# Designing a minibinder against a DUF1810 domain-containing protein

The binder in this run covered a mostly helical patch on the DUF1810 domain-containing protein from Pelagerythrobacter marinus. Aromatic rings, prolines and a methionine made much of that surface nonpolar, while several arginines and a glutamate offered charged partners.

Target sequence: MTGQDPHGLCRFLRAQGCIYDTAVERLRRGTCHADWTHAIFPPLAGLSRDETTERFALRSIDEAAAYLEHAVLGARYRRCVGELAPHLAKPPYCLFGPCDTMRLWSSLTLFEAVEPAPAFTAVLDAWFAGRREERTLERLGRTAPHGGPGNRSGPGRHR

Starting binder, 87 residues: MLSEREREIRAFEIMIDILENDGVFDLEDFFEKVSDVGLPVPDVTVFMLIFFYEYADDISFDDDGRIIESSLDELREVLRKKEEGEA

Modelled complex:
Amino acid sequence: MTGQDPHGLCRFLRAQGCIYDTAVERLRRGTCHADWTHAIFPPLAGLSRDETTERFALRSIDEAAAYLEHAVLGARYRRCVGELAPHLAKPPYCLFGPCDTMRLWSSLTLFEAVEPAPAFTAVLDAWFAGRREERTLERLGRTAPHGGPGNRSGPGRHR
Amino acid sequence: MLSEREREIRAFEIMIDILENDGVFDLEDFFEKVSDVGLPVPDVTVFMLIFFYEYADDISFDDDGRIIESSLDELREVLRKKEEGEA
């Protein structure tokens, strides 16, 4: 057996198969309103009540690592993030609605935790004030560097 | 110069003002106003994302995309609490 997909990553290949080229073109032009960001910028699972977003969420840091190491999916993710670079002087709402912007923030926070990269950090710095998305960090077992010492507000079991 | 809390309050004031005057919320117009008063756009982006995730279920819009009055009243109350509360 030559292929094995223990994390079900083929769902991303299917979703991207007919939309990836359009997504790259829209990102390159800086003119996005699209229903494909869930498939292009997957976040960690447990952060959304939307069924489609959760179907395309990554269930663990191990799944995110497998995604980024995947010859096709990893290359596509880096390409799509790279297409954001020319637009970083503009606010993210020029490309995305609020839900998509939140998804991107969560996705970059997750993948940076897997493998730091200048391209990920550049977007986080430019569009999100260098802040990482706190719910993602909490689910990964990391404490946000800032944030009041709030005694014990629900530990992330609501994600 | 403004603290993080003061920046958040100012951003929320701008949002409420737009909704009161125009009835509809245009993200581009909002962030233009944010820039015009010197608030850092990336900080405000984060404040608004967190706010929307906390309050999305409590805010409703009509068929024309205009905020309904009861939701606007809720936003006004949130602002008053931010200004008065110790938060």

The binder's second helix set L27, E28 and F31 against target Y93. Its third helix placed V41, P42, V46, L49 and Y53 along a surface that included target P91, M102, W105, F128 and A129. Binder E4 and D57 formed salt bridges with target R131 and R49, respectively.

All structures and outcomes here came from computation, not experiment. Each trial mutated the running best, and its mutations were kept only if predicted binding improved.

Trial 1. F31L+P42M+F47M was predicted to bind far worse than the starting design. F31 had rested on target Y93, P42 had met target A126 and A129, and F47 had grazed target R131. The variant could not be placed reliably, so its contacts were unknown. Losing an aromatic ring or a rigid proline may have mattered.

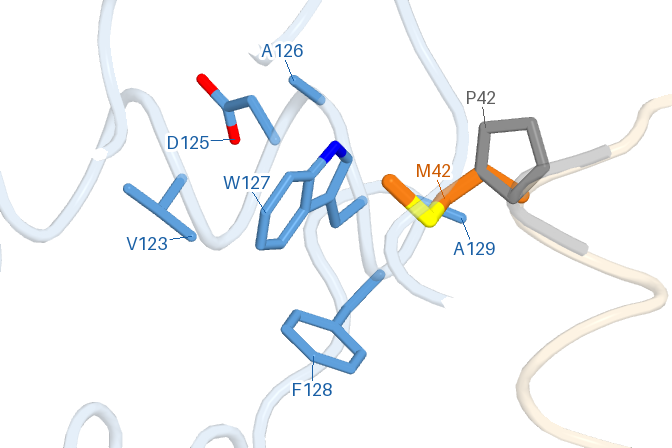
P42M near target A126, F128 and A129, with the old side chain gray, the new one orange and target residues blue. Throughout, dashed lines are the polar contacts of just the one model drawn; some don't hold up in repeat predictions, and the text doesn't count them.

Trial 2. L27Y+F52Q+Y53R was predicted to strengthen binding and became the running best. Y27 kept the leucine's contacts with target Y93 and P98, and Q52 reached P98 where phenylalanine had lacked a steady partner. R53 still lay against target M102 and added a salt bridge to target E133, though it also touched the similarly charged target R135. The new charge pair and the broader ring at 27 were plausible contributors, but neither was tested alone.

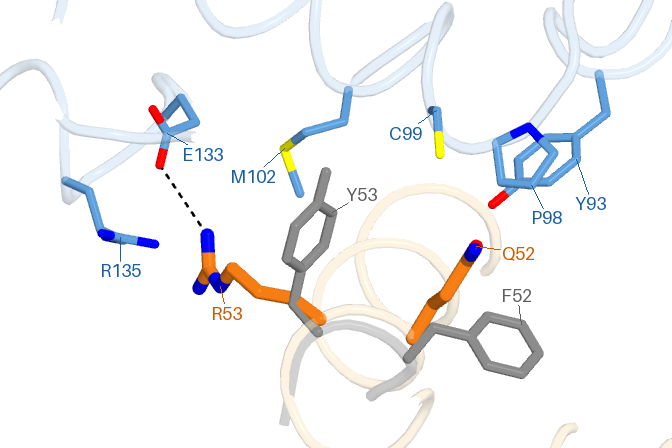
Y53R and F52Q with target P98, M102, E133 and R135.

Trial 3. With L49I+K81R+A87G, predicted binding was far weaker. In the running best, L49 nestled among target Y93, T101, M102, W105 and F128, while K81 and A87 made no lasting contact. No dependable complex emerged. Isoleucine branches closer to the backbone than leucine and may have fitted this pocket poorly.

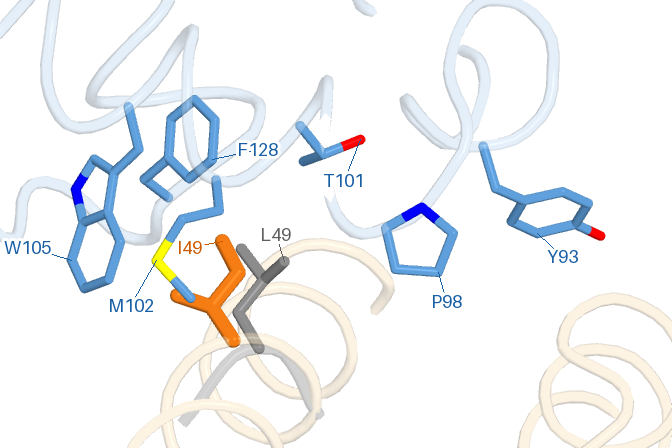
L49I among target Y93, T101, M102, W105 and F128.

Trial 4. L49A+Q52F+A87R was expected to be a weaker binder. A49 touched target W105 and made a backbone hydrogen bond to target Y93, but lost the rest of the pocket. F52 lay against target Y93 and P98, binder M48 also settled on Y93, and R87 stayed free. The added packing apparently could not make up for an underfilled pocket.

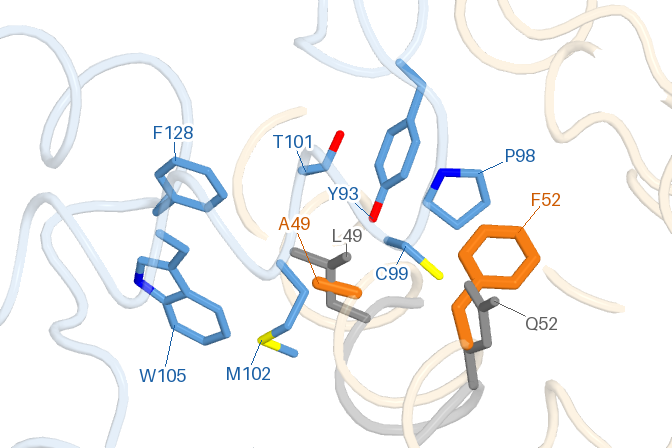
L49A and Q52F with target Y93, P98, M102 and W105.

Trial 5. F31Y+L49I+A87M was predicted to bind worse. Y31 met target P91 and Y93 as phenylalanine had, and position 87 remained uninvolved. I49 kept most of the pocket but lost target Y93. The setback was smaller than in trial 3, suggesting that isoleucine alone did not account for that earlier result.

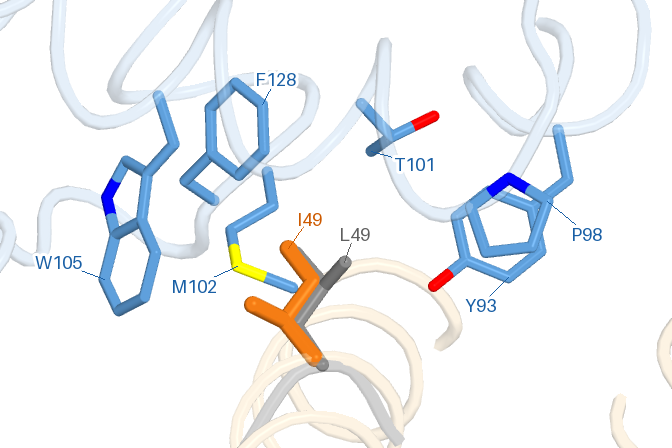
L49I beside target Y93, M102, W105 and F128.

Trial 6. P42Y+L49A+K81A was predicted to weaken binding greatly, and the variant's position on the target was uncertain. K81 had no regular partner to lose. Since L49A had appeared in a milder loss in trial 4, a bulky tyrosine where P42 met target A126 and A129 may have added to the damage.

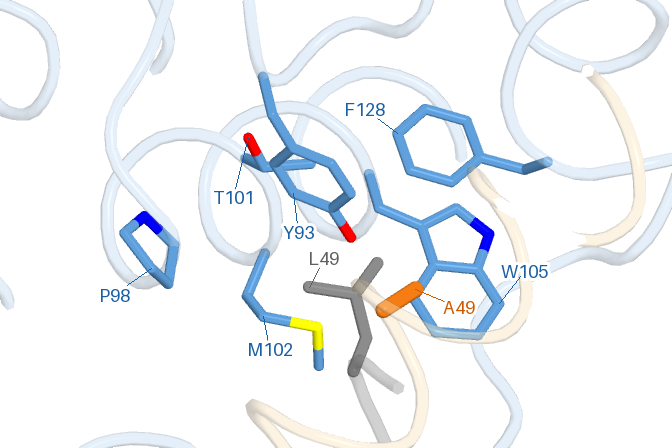
L49A surrounded by target Y93, T101, M102, W105 and F128.

Trial 7. For S3Y+V46E+L49S, predicted binding was much weaker. S3 had been outside the interface, but V46 had pressed against target W105, F128 and R131, next to the L49 pocket. The new contacts could not be established. Polar side chains at 46 and 49 would probably have been costly to strip of water and bury against aromatic rings.

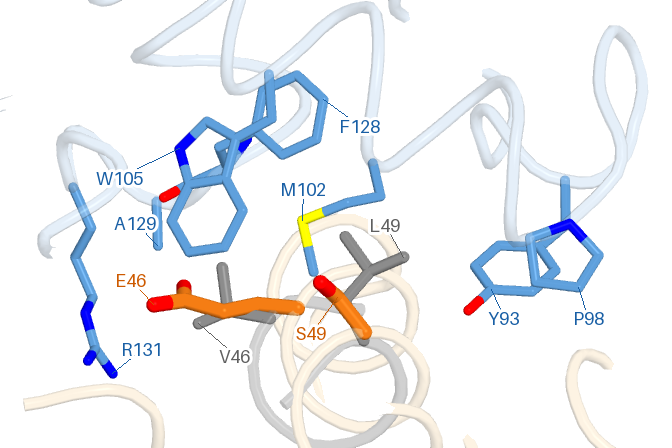
L49S and V46E with target M102, W105, F128 and R131.

Trial 8. Y27L+I50E+R53Y was expected to be a far weaker binder. L27 held target P98 but lost Y93, while Y53 retained target R135 and gave up both M102 and the E133 salt bridge. E50 touched target W105 as isoleucine had, putting a charge against a largely nonpolar ring. That mismatch may have compounded the reversal of two mutations from trial 2.

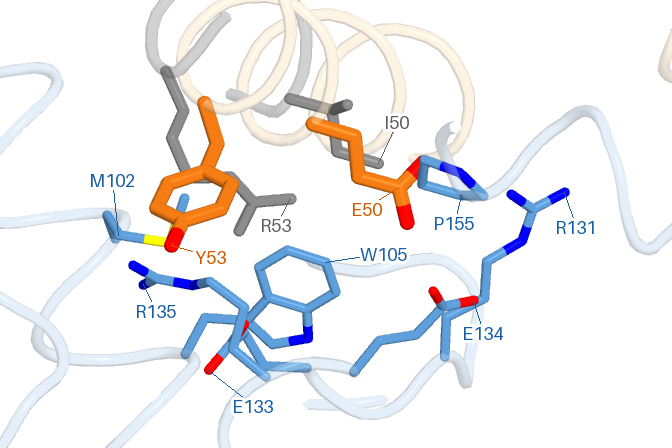
R53Y and I50E near target M102, W105, E133 and R135.

Trial 9. E4S+P42Y+A87D was predicted to bind much worse, with no trustworthy placement on the target. Serine removed the charge that had paired with target R131, and tyrosine again replaced the proline beside target A126 and A129. Every variant lacking P42 had fared very poorly, hinting that its compact ring suited this spot, although it was never changed alone.

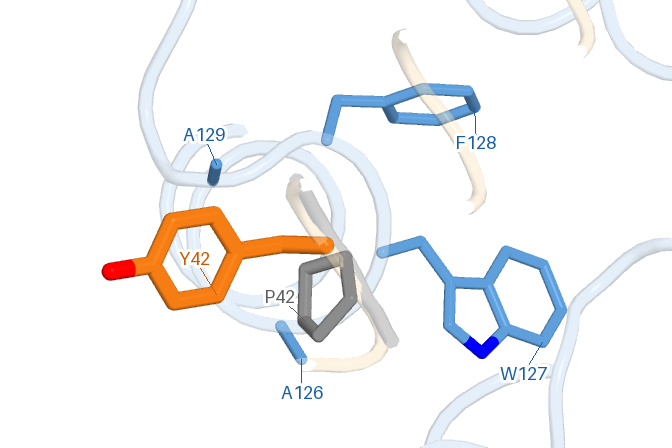
P42Y beside target A126, W127, F128 and A129.

Trial 10. Predicted binding was weaker with R5F+Y27L+A87R. Positions 5 and 87 had no consistent partners before or after, whereas L27 lost the tyrosine's contacts with target Y93 and P98. The ring at 27 therefore seemed the likeliest missing ingredient.

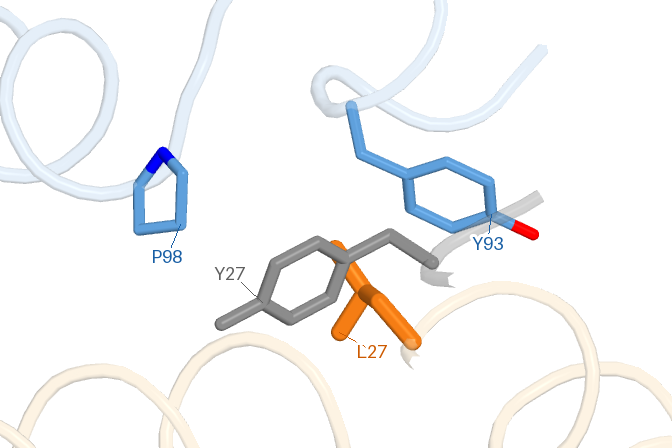
Y27L with target Y93 and P98.

Trial 11. D43H+M48A+I50A was predicted to weaken binding sharply. H43 sat more firmly on target A129 than aspartate had, but A48 lost a faint contact with target Y93 and A50 no longer reached target W105. Trimming two large nonpolar side chains probably cost more than the histidine supplied.

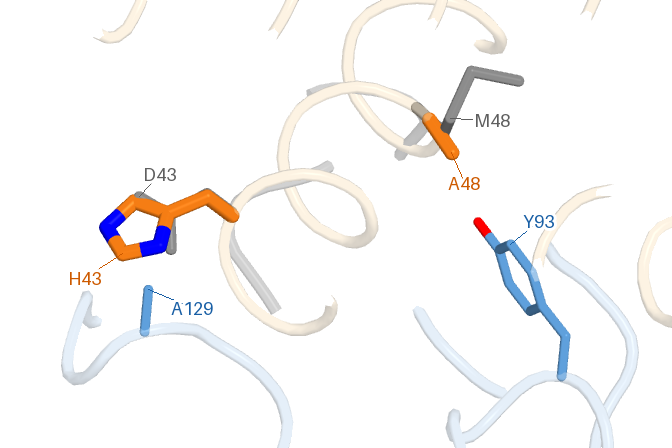
D43H and M48A with target A129 and Y93.

Trial 12. T45I+D57E+K81L was expected to be a weaker binder. I45 stayed on target P92 but traded Y93 for P91, and binder L49 lost target W105. E57 preserved the salt bridge to target R49, and L81 found no partner. The larger residue at 45 may have nudged the third helix out of position.

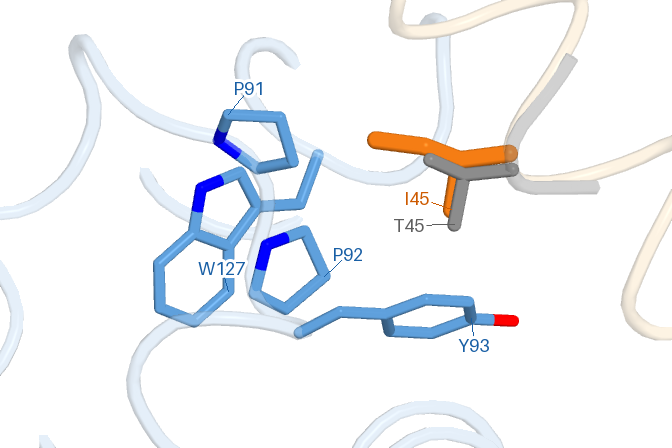
T45I near target P91, P92, Y93 and W127.

Trial 13. E4K+Y27M+G85N was predicted to bind worse. K4 replaced the salt bridge to target R131 with a meeting of positive charges. M27 lost target Y93 and only brushed P98, while position 85 stayed outside the interface. Repulsion, the missing ring or both could have been responsible.

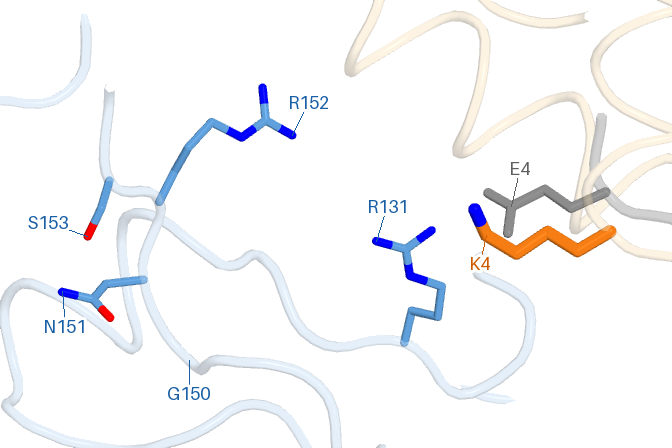
E4K near target R131 and R152.

Trial 14. With K33R+D43R+D58E, predicted binding was stronger, and this variant became the running best. The mutated residues' own contacts did not explain why: R33 and E58 had no steady partners, and R43 skimmed target A129 just as aspartate had. Elsewhere, binder E28 gained target C94, binder R66 met target P98, and binder D64 formed a hydrogen bond with target C99, backbone to backbone. The E4 salt bridge to target R131 disappeared, so the binder may have settled a little differently.

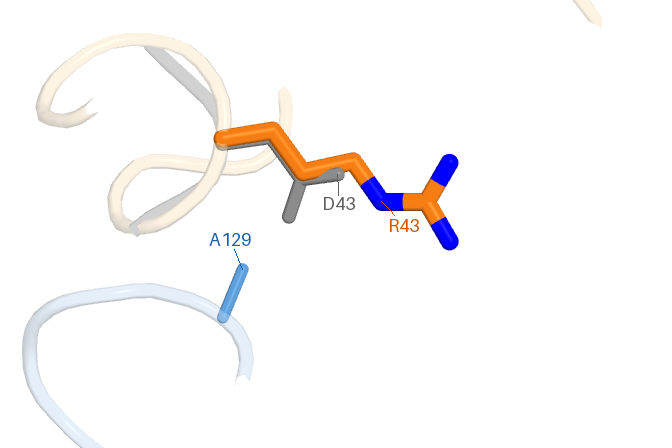
D43R beside target A129.

Trial 15. V41D+E54D+A87I was predicted to bind far worse, and its bound arrangement remained unresolved. Of the three original residues, only V41 had touched the target consistently, at P91. Aspartate was probably a poor partner for that nonpolar ring, and two new aspartates may also have destabilized the third helix.

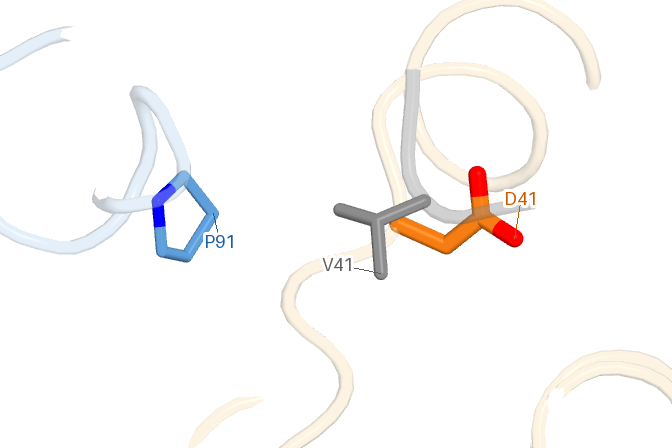
V41D beside target P91.

Trial 16. E28N+F31L+A56S was predicted to weaken binding. N28 still met target C94 and L31 still met target P91 and Y93, while S56 lost a glancing contact with target R49. However, binder T45 lost target Y93 and F128, and binder L49 also lost Y93. The F31 ring may have helped organize this neighboring packing.

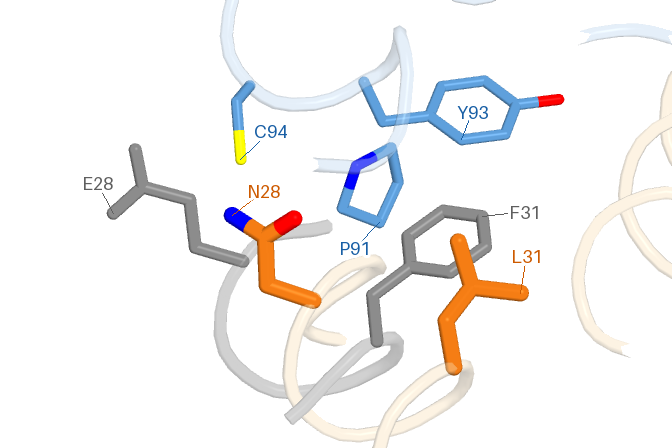
F31L and E28N with target P91, Y93 and C94.

The overall best design came from trial 14. It carried L27Y+F52Q+Y53R together with K33R+D43R+D58E, had a confidently modelled interface, and was predicted to bind far better than the start.

Final binder: MLSEREREIRAFEIMIDILENDGVFDYEDFFERVSDVGLPVPRVTVFMLIFQREYADEISFDDDGRIIESSLDELREVLRKKEEGEA

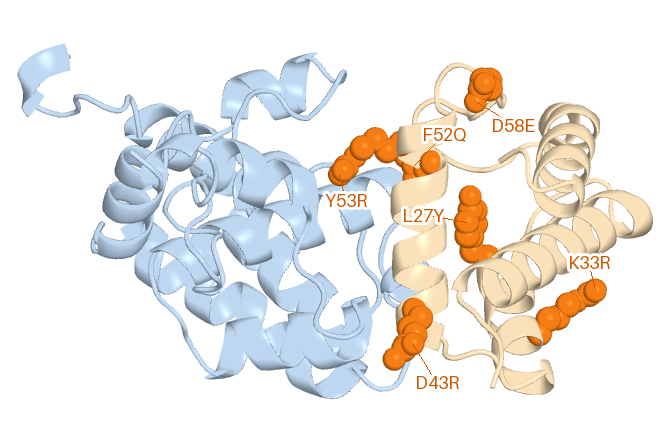
The final complex, with the target pale blue, the binder pale orange and side chains that differ from the start as orange spheres.

The predictions favored a largely nonpolar third helix: leucine at 49 in the pocket formed by target Y93, T101, M102, W105 and F128, supported by V46 and I50 on target W105 and M48 on target Y93. Compact residues suited its beginning, with V41 on target P91, P42 on target A126 and A129, and T45 on target P92. On the second helix, the favored designs had aromatic Y27 and F31 against target Y93.

Around that core, they paired binder R53 with target E133 and an acidic residue at 57 with target R49. The best also brought loop residues D64 and R66 to target C99 and P98, and did without the E4 salt bridge. Mutations always came in groups, so each preference remained an inference, but the predictions argued against shrinking or reshaping L49, replacing P42, removing the rings at 27 and 31, or putting acidic side chains at 41, 46 and 50.